Mutating a minibinder against the autoproteolytic subunit of DNA polymerase V

The target was the autoproteolytic subunit of bacterial DNA polymerase V, an error-prone enzyme that copies past DNA damage.

Target sequence: MIETSIPAGFPSPADDYTAARLDLNQKFLKNPTACFFARVTGRSMEGAGIFDGDYLLIDRSIEARHNDIVVAVIAGEFTVKRLFRRNGRCALVPENPEFPEIEISPEADDTWIWGVVTSVHRSVRG

The 64-residue starting binder: GVINIFFIGDIRVEVESENIDGETYLTFRIESPDLPPRTYRVKAKPEELFEEKEKFVKAYLANN

Backbone model:
């Protein structure tokens, strides 16, 4: 008997996640240990069209580049920001003027880039 | 913030990284169709998320 369930880390076939499930299945097959699915909380990326409740596909095998949207760890917590990395300066930039920019420095060990956001998904049905 | 999410069949699991008293924890919140929500917490760093997720999945499947 061959019964293939959706592997761990993939969304279920619930209506809220149908499009994300199809995209994640293809990425999981390519990079199963490096691909993560996550939900956004808060408003720091609204200027980039990323809102509270949106879903992110994250690939930890990709090296982050200037202007990528990244998931970072800041003081032990996951957050999403835009990466500024040019001419020796490295910072995590919110896309919302209400939120502070955070510099990444070699001396601070509590702030670092965890993975690159490759797509954003939003359910439009209840 | 960002909350990691994965599924085991129709079980939805959310994973948050929290800093409590200077220590980092991964908190797994399990949502089942037919059971009350449950919480499991382990002392672990965010970079250990994949390994802790694999441990959680193995333990969950072993009990079901």
């Amino acid at each position: 008997m061959i019964e293939t369930s959706i592997p761990a880390g993939f969304p279920s076939p619930a209506d809220d996640y149908t499009a994300a499930r199809l995209d994640l299945n293809q990425k999981f097959l390519k990079n199963p240990t490096a691909c993560f699915f996550a939900r956004v909380t808060g408003r720091s990326m609204e200027g980039a069209g990323i809102f509270d409740g949106d879903y992110l596909l994250i690939d930890r095998s990709i090296e982050a580049r200037h202007n990528d949207i990244v998931v970072a760890v800041i003081a032990g917590e996951f957050t999403v920001k835009r990466l500024f990395r040019r001419n020796g300066r490295c910072a995590l930039v919110p896309e919302n003027p209400e939120f502070p920019e955070i510099e990444i420095s070699p001396e601070a060990d509590d702030t670092w880039i965890w993975g690159v956001v490759t797509s954003v998904h939003r359910s439009v049905r209840g | 913030g960002v909350i990691n999410i994965f599924f085991i069949g129709d079980i939805r699991v959310e994973v948050e990284s929290e800093n409590i008293d200077g220590e980092t924890y991964l908190t797994f919140r399990i949502e089942s169709p037919d059971l009350p929500p449950r919480t499991y917490r382990v002392k672990a760093k965010p970079e250990e998320l994949f390994e802790e997720k694999e441990k959680f999945v193995k333990a969950y499947l072993a009990n079901n």

The site consisted mostly of β-strands, including target residues C35 to T41 and E77 to V80, and it presented the aromatic side chains of F36, F78, W112 and W114. The starting binder's first strand made backbone hydrogen bonds to target F37, R39, T41 and F78, while its second strand, a loop and a helix added contacts nearby.

All structures and binding outcomes here were computed, and none was measured in an experiment. Each candidate was built on the current lead, the best design up to that point, and compared with it. Mutations always refer to the binder.

1. N4Y+K53L+A59K was expected to weaken binding relative to the starting design. Binder N4, in the first strand, had only grazed target F36, F37, A38, F78 and W114, and helix residues K53 and A59 had made no lasting contact. The candidate could not be placed reliably on the target. Tyrosine may have been too bulky, but the helix mutations could also have disturbed the fold. The starting design remained the current lead.

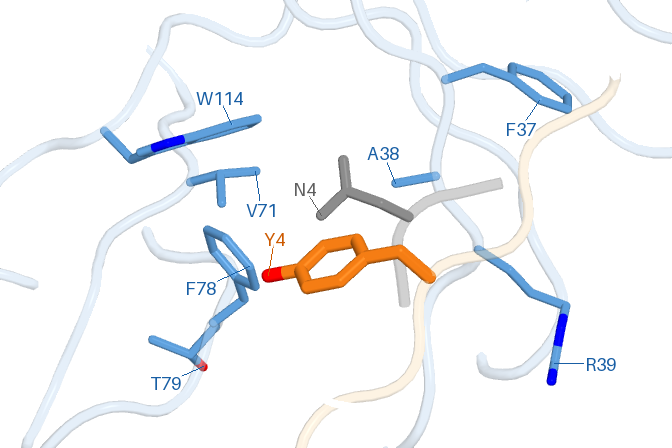
N4Y, overlaid on the earlier pose near target F37, A38, F78 and W114, with the old side chain gray, the new one orange and target residues blue. Each close-up shows one of several predicted models, with close polar atoms joined by dashes; only those that persist from model to model count as bonds in the text.

2. G1F+L49G+F50Y appeared to impair predicted binding. Binder G1 had hydrogen-bonded to target T41. In the helix, L49 had rested against target F36, F78 and W114, and F50 against target T33 and F36. No dependable bound structure emerged. Glycine removes a hydrophobic side chain and tends to destabilize helices, making L49G a plausible cause, though it was not tested alone. The mutations were dropped.

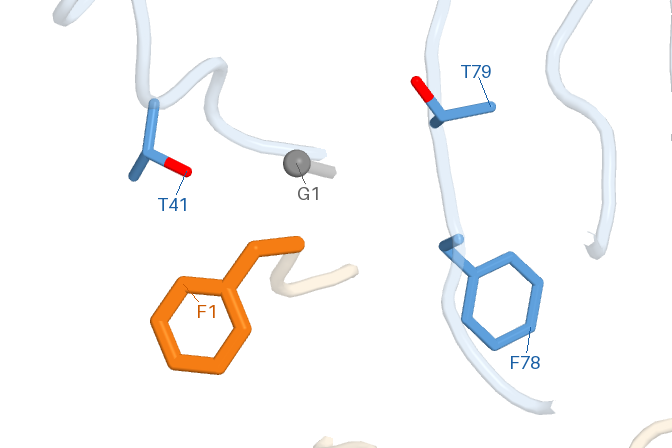
G1F beside target T41, F78 and T79.

3. With V2W+E14Q, predicted binding weakened. Binder V2 had nestled among target V71, F78, T79 and V80, and E14, in the second strand, had formed a salt bridge with target R39. The new binding mode was uncertain. Tryptophan may have overfilled the space around valine, and glutamine lacked the charge for a salt bridge. Neither was kept.

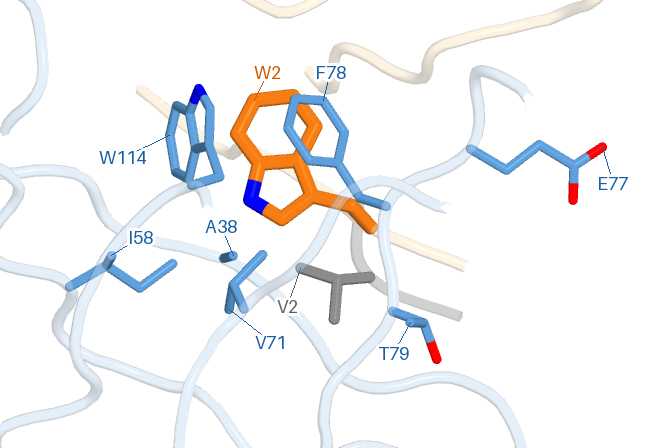
V2W, overlaid on the earlier pose, among target A38, V71, F78 and T79.

4. With N4I+F6K in place, the binder was predicted to outperform the current lead by a wide margin. Where polar N4 had scarcely reached the target, I4 packed against its F36, F78 and W114. Binder F6 had lacked a steady partner, whereas K6 lay against target F36 and hydrogen-bonded to the backbone of target P32, T33 and C35. Both mutations made chemical sense: isoleucine offered aromatic rings a nonpolar surface, and lysine combined a hydrocarbon stem with an amine suited to backbone carbonyls. Their shares of the gain could not be separated. The binder also shifted, bringing V2 to target A38, F7 to target F37 and N19 to the backbone of target A75. Target R39 lost its contacts with binder I5 and E14, along with its closeness to the like-charged R12. This candidate became the current lead.

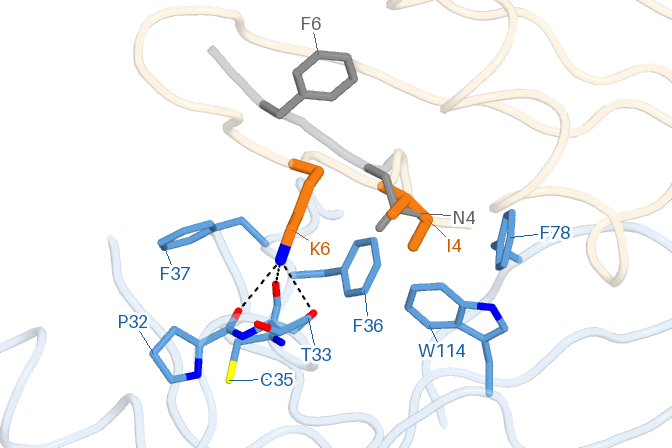
N4I+F6K with target P32, T33, C35, F36, F78 and W114.

5. With I5M+P46H+F50Y installed, the design was predicted to be a far inferior binder. Binder I5 had paired with the backbone of target F37 and leaned on F37 and Y55. Loop residue P46 had sat against target V73, G76 and F78, and F50 against target F36 and R60. With all these patches altered and no trustworthy placement for the candidate, the loss could not be traced to one mutation. All were discarded.

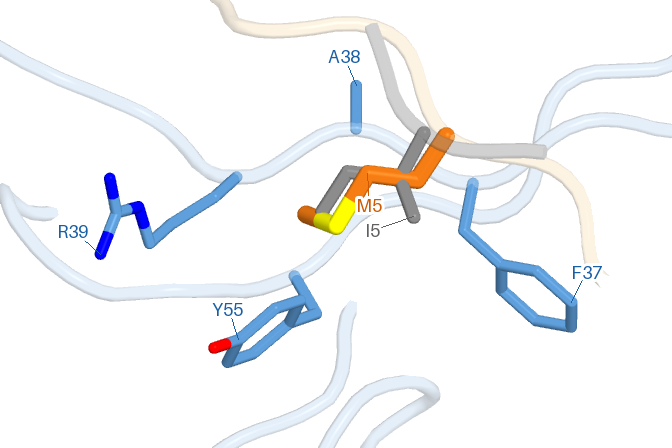
I5M near target F37, A38, R39 and Y55.

6. I4M was expected to weaken binding greatly. Methionine reached target F36, F78 and W114 just as isoleucine had, and binder L49 even gained contact with target F36, so the contacts did not explain the loss. Possibly the β-branched isoleucine supported the strand and fitted the surface better than flexible methionine. Hydrophobicity alone seemed insufficient, and I4 stayed.

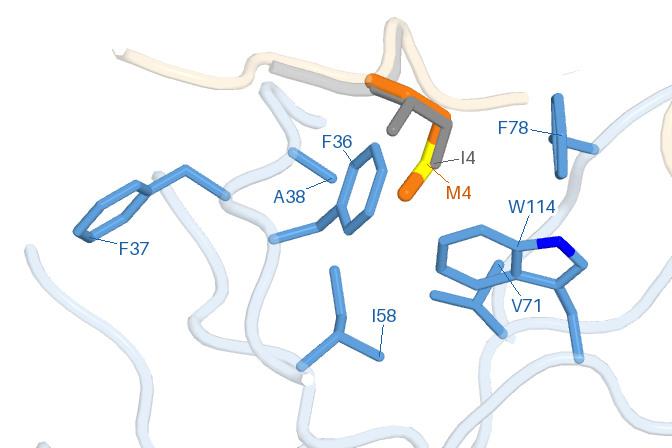
I4M among target F36, I58, V71, F78 and W114.

7. E18Q appeared to improve modelled binding. Binder E18, in the second strand, had brushed target E77, and Q18 made similarly faint contact with target G76 and E77. Packing therefore offered little explanation, but removing a negative charge near a target glutamate may have eased repulsion, which acts without close contact. E18Q joined the current lead.

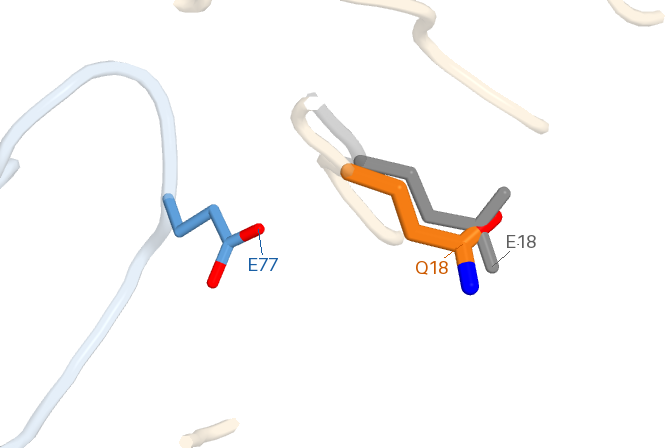
E18Q beside target E77.

8. With P46H, computed binding weakened sharply. Histidine kept proline's contacts with target V73, G76 and F78, reached target W112 and hydrogen-bonded to the G76 backbone. Elsewhere, however, binder N19 lost its hydrogen bond and packing with target E77, and binder T24 left target G76. The larger side chain, or the loss of proline's rigidity, may have unsettled the neighboring interface. P46 was retained.

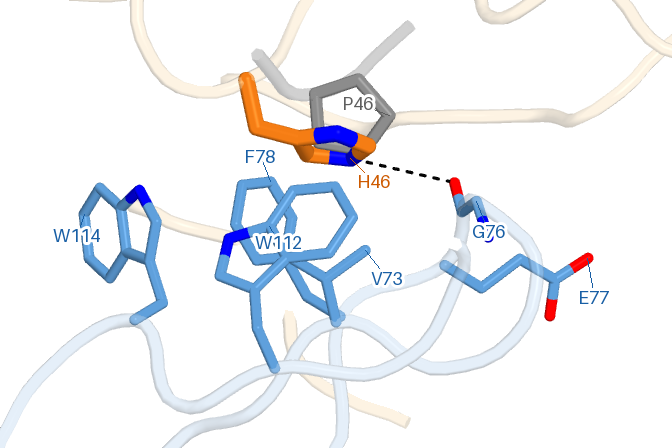
P46H with target V73, G76, E77, F78 and W112.

9. With I3Y+F7R+Q18T in place, the binder fell far below the current lead in the predictions. Y3 preserved isoleucine's backbone bond to target R39 and its packing against target T41, and T18 still only skimmed target E77. The clearest change was at binder position 7, where phenylalanine had touched target F37 and arginine found no stable partner. Losing that aromatic contact was a reasonable but unproven explanation. None of the mutations was carried forward.

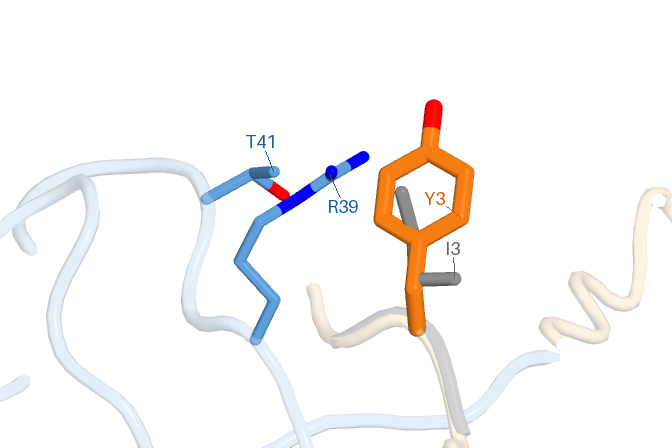
I3Y beside target R39 and T41.

10. With K6I+S17Q installed, the design was modelled as a much poorer binder. I6 still touched target F36 but had no amine to keep lysine's bonds to the backbone of target P32 and C35. In the second strand, S17 had bonded to the backbone of target G76 and contacted F78, whereas Q17 lay against target G76 and E77. The binder moved, and its N19 lost hold of target A75 and E77. Lost hydrogen bonds and crowding could both have contributed. The current lead stood.

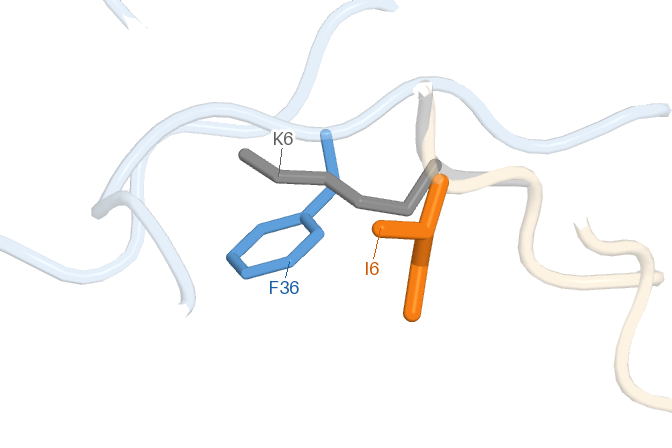
K6I beside target F36, with the old binder overlaid on the new pose.

11. G1S+I3T+S17A was expected to improve binding. Binder S1 and T3 maintained backbone pairing with target T41 and R39, respectively, although G1's additional hydrogen bond and I3's packing, both with T41, disappeared. A17 gave up serine's bond to target G76 but stayed against target F78. These contacts did not account for the gain. Serine is less flexible than glycine, threonine suits exposed strands and alanine is easier to bury than serine, so any of them might have helped. All entered the current lead.

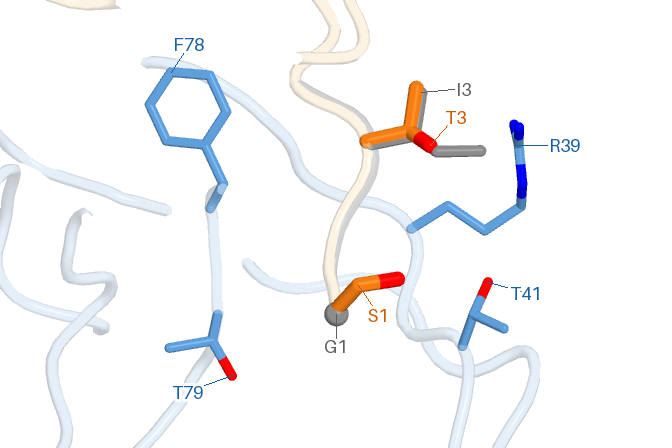
G1S+I3T near target R39, T41, F78 and T79.

12. I4L+A17L appeared to impair predicted binding severely. L4 met target F36, F78 and W114 as before, while L17 extended beyond target F78 to V73, G76 and E77. Binder P46 gained contact with target W112, and L49 with target F36, but N19 again lost target A75 and E77. As with glutamine, a larger residue at position 17 may have displaced N19, and leucine at position 4 lacked β-branching. The pair was rejected.

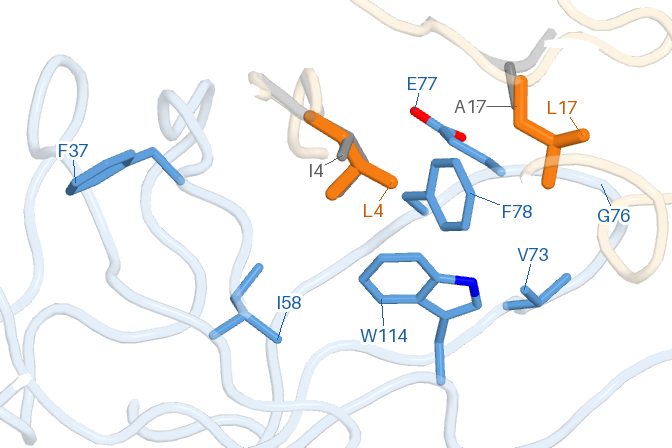
I4L+A17L among target V73, G76, E77, F78 and W114.

13. With L49Q, predicted binding dropped steeply. The helix leucine had rested on target F78, whereas glutamine only grazed target R60. The binder repositioned: S1 and A17 met target E77 and Q18 paired with the backbone of target G76, while N19 lost target A75 and E77. This single mutation suggested that a nonpolar side chain at position 49 helped seat the helix on the aromatic surface. L49 stayed.

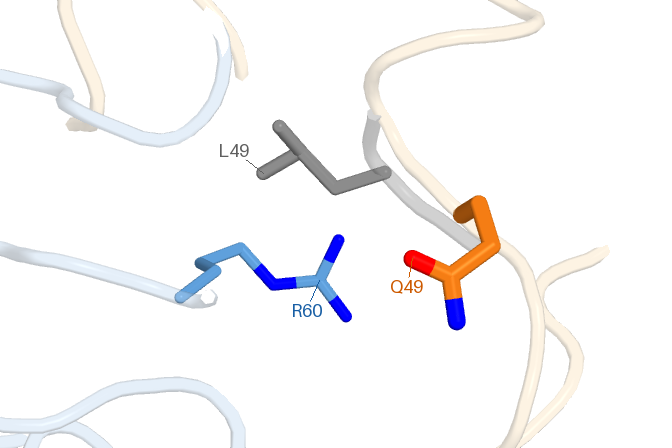
L49Q near target R60, with the old binder overlaid on the new pose.

14. With I8L in place, the binder roughly matched the current lead in predicted binding. Neither side chain at this first-strand position made sustained contact with the target, which probably explained why a conservative swap mattered so little. I8 was kept.

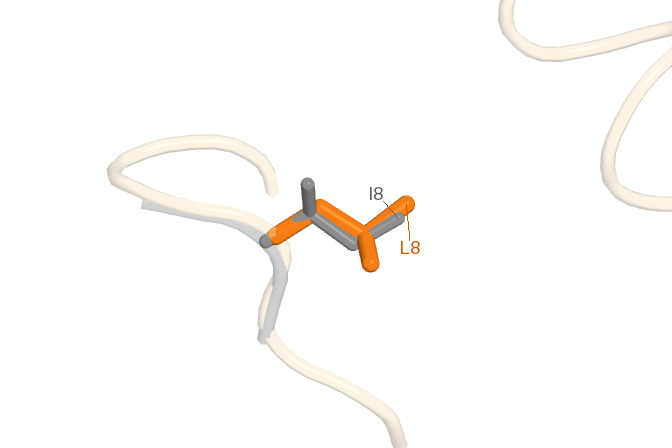
I8L, with no target residue close enough to be drawn.

15. With E14D+P46T installed, the design was computed to be a far weaker binder. In the current lead, E14 had regained its salt bridge with target R39, but the shorter aspartate made no steady contact despite carrying the same charge. T46 touched target V73 and F78 but lost proline's contact with target G76. Insufficient reach, a loosened loop or both could have been responsible. Neither mutation was adopted.

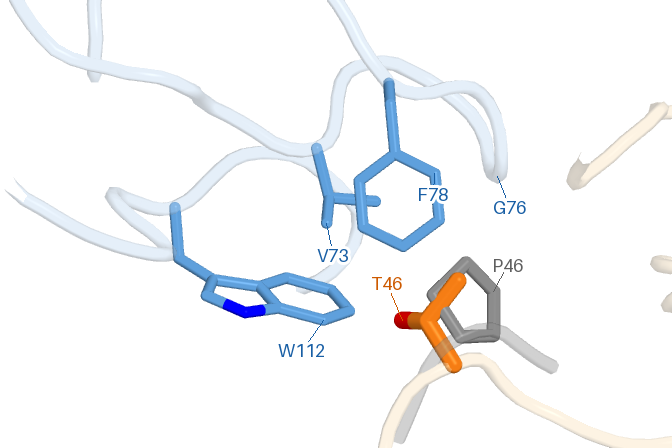
P46T with target V73, G76, F78 and W112.

16. T3I was expected to leave binding about as it was. Restoring isoleucine preserved the backbone bond to target R39, and binder S1 gained hydrogen bonding to target T41. Position 3 thus seemed to act mainly through its backbone, and the gain in candidate 11 more likely came from G1S, S17A or both. T3 remained.

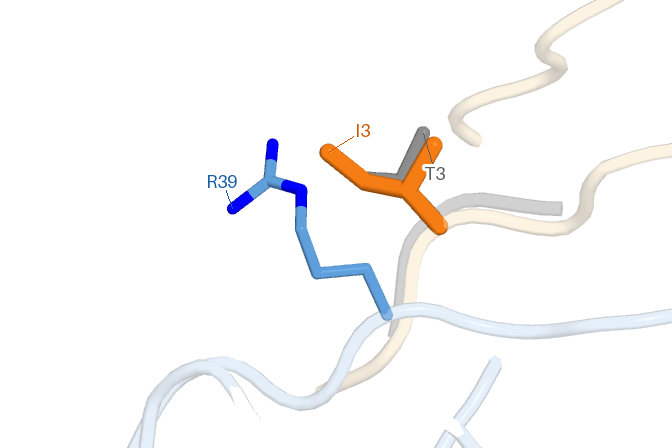
T3I beside target R39.

17. I4Y appeared to impair modelled binding drastically. Isoleucine had fitted against target F36, F78 and W114, but the tyrosine candidate had no convincing bound arrangement, echoing candidate 1. A large ring with a polar hydroxyl was probably hard to accommodate there, even among aromatic neighbors. I4 was retained.

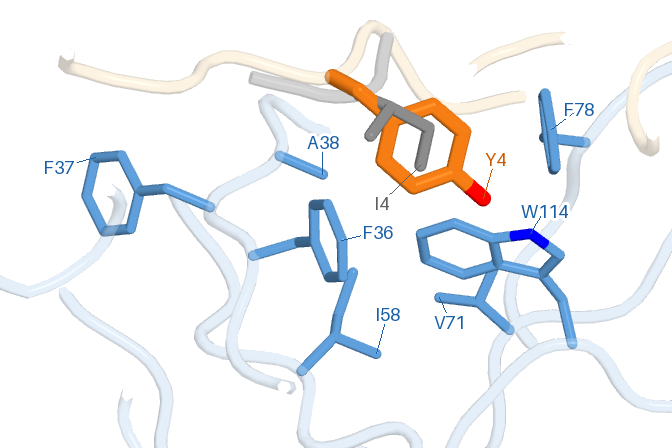
I4Y among target F36, A38, I58, V71, F78 and W114.

The best design overall was candidate 11, carrying G1S+I3T+N4I+F6K+S17A+E18Q. It was predicted to bind far better than the starting design, and its interface was modelled with confidence.

Final sequence: SVTIIKFIGDIRVEVEAQNIDGETYLTFRIESPDLPPRTYRVKAKPEELFEEKEKFVKAYLANN

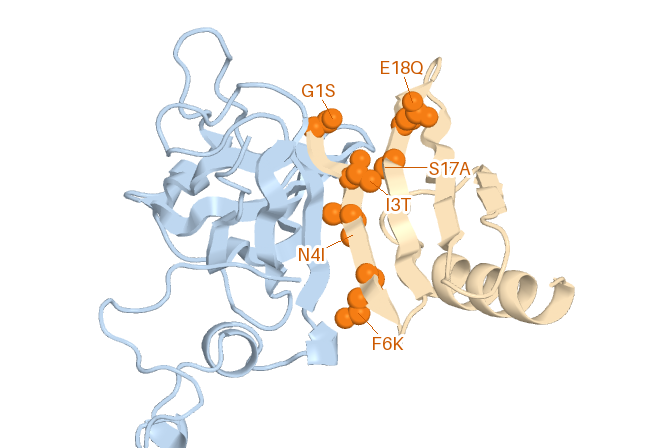
The final complex, with the target pale blue, the binder pale orange and side chains that differ from the start shown as orange spheres.

The predictions favored a binder whose first strand paired with the backbone of target F37, R39, T41 and F78. Along that strand, they favored compact hydrophobic side chains: V2 against target V71 and V80, I5 against target F37 and Y55, and especially I4 against target F36, F78 and W114, where both methionine and tyrosine fared much worse. The largest gain combined I4 with K6, whose amine could reach the backbone of target P32, T33 and C35.

Around that strand, single mutations supported proline at binder position 46, nonpolar leucine at 49 and neutral glutamine over glutamate at 18. Combined mutations pointed, less certainly, to an aromatic residue at 7, a glutamate at 14 to reach target R39, and a small residue at 17. Binder positions 3 and 8 tolerated modest swaps. The predictions disfavored large rings at 4 and possibly 2, a polar residue at 49, and changes that drew binder N19 away from target E77, even when they added contacts elsewhere.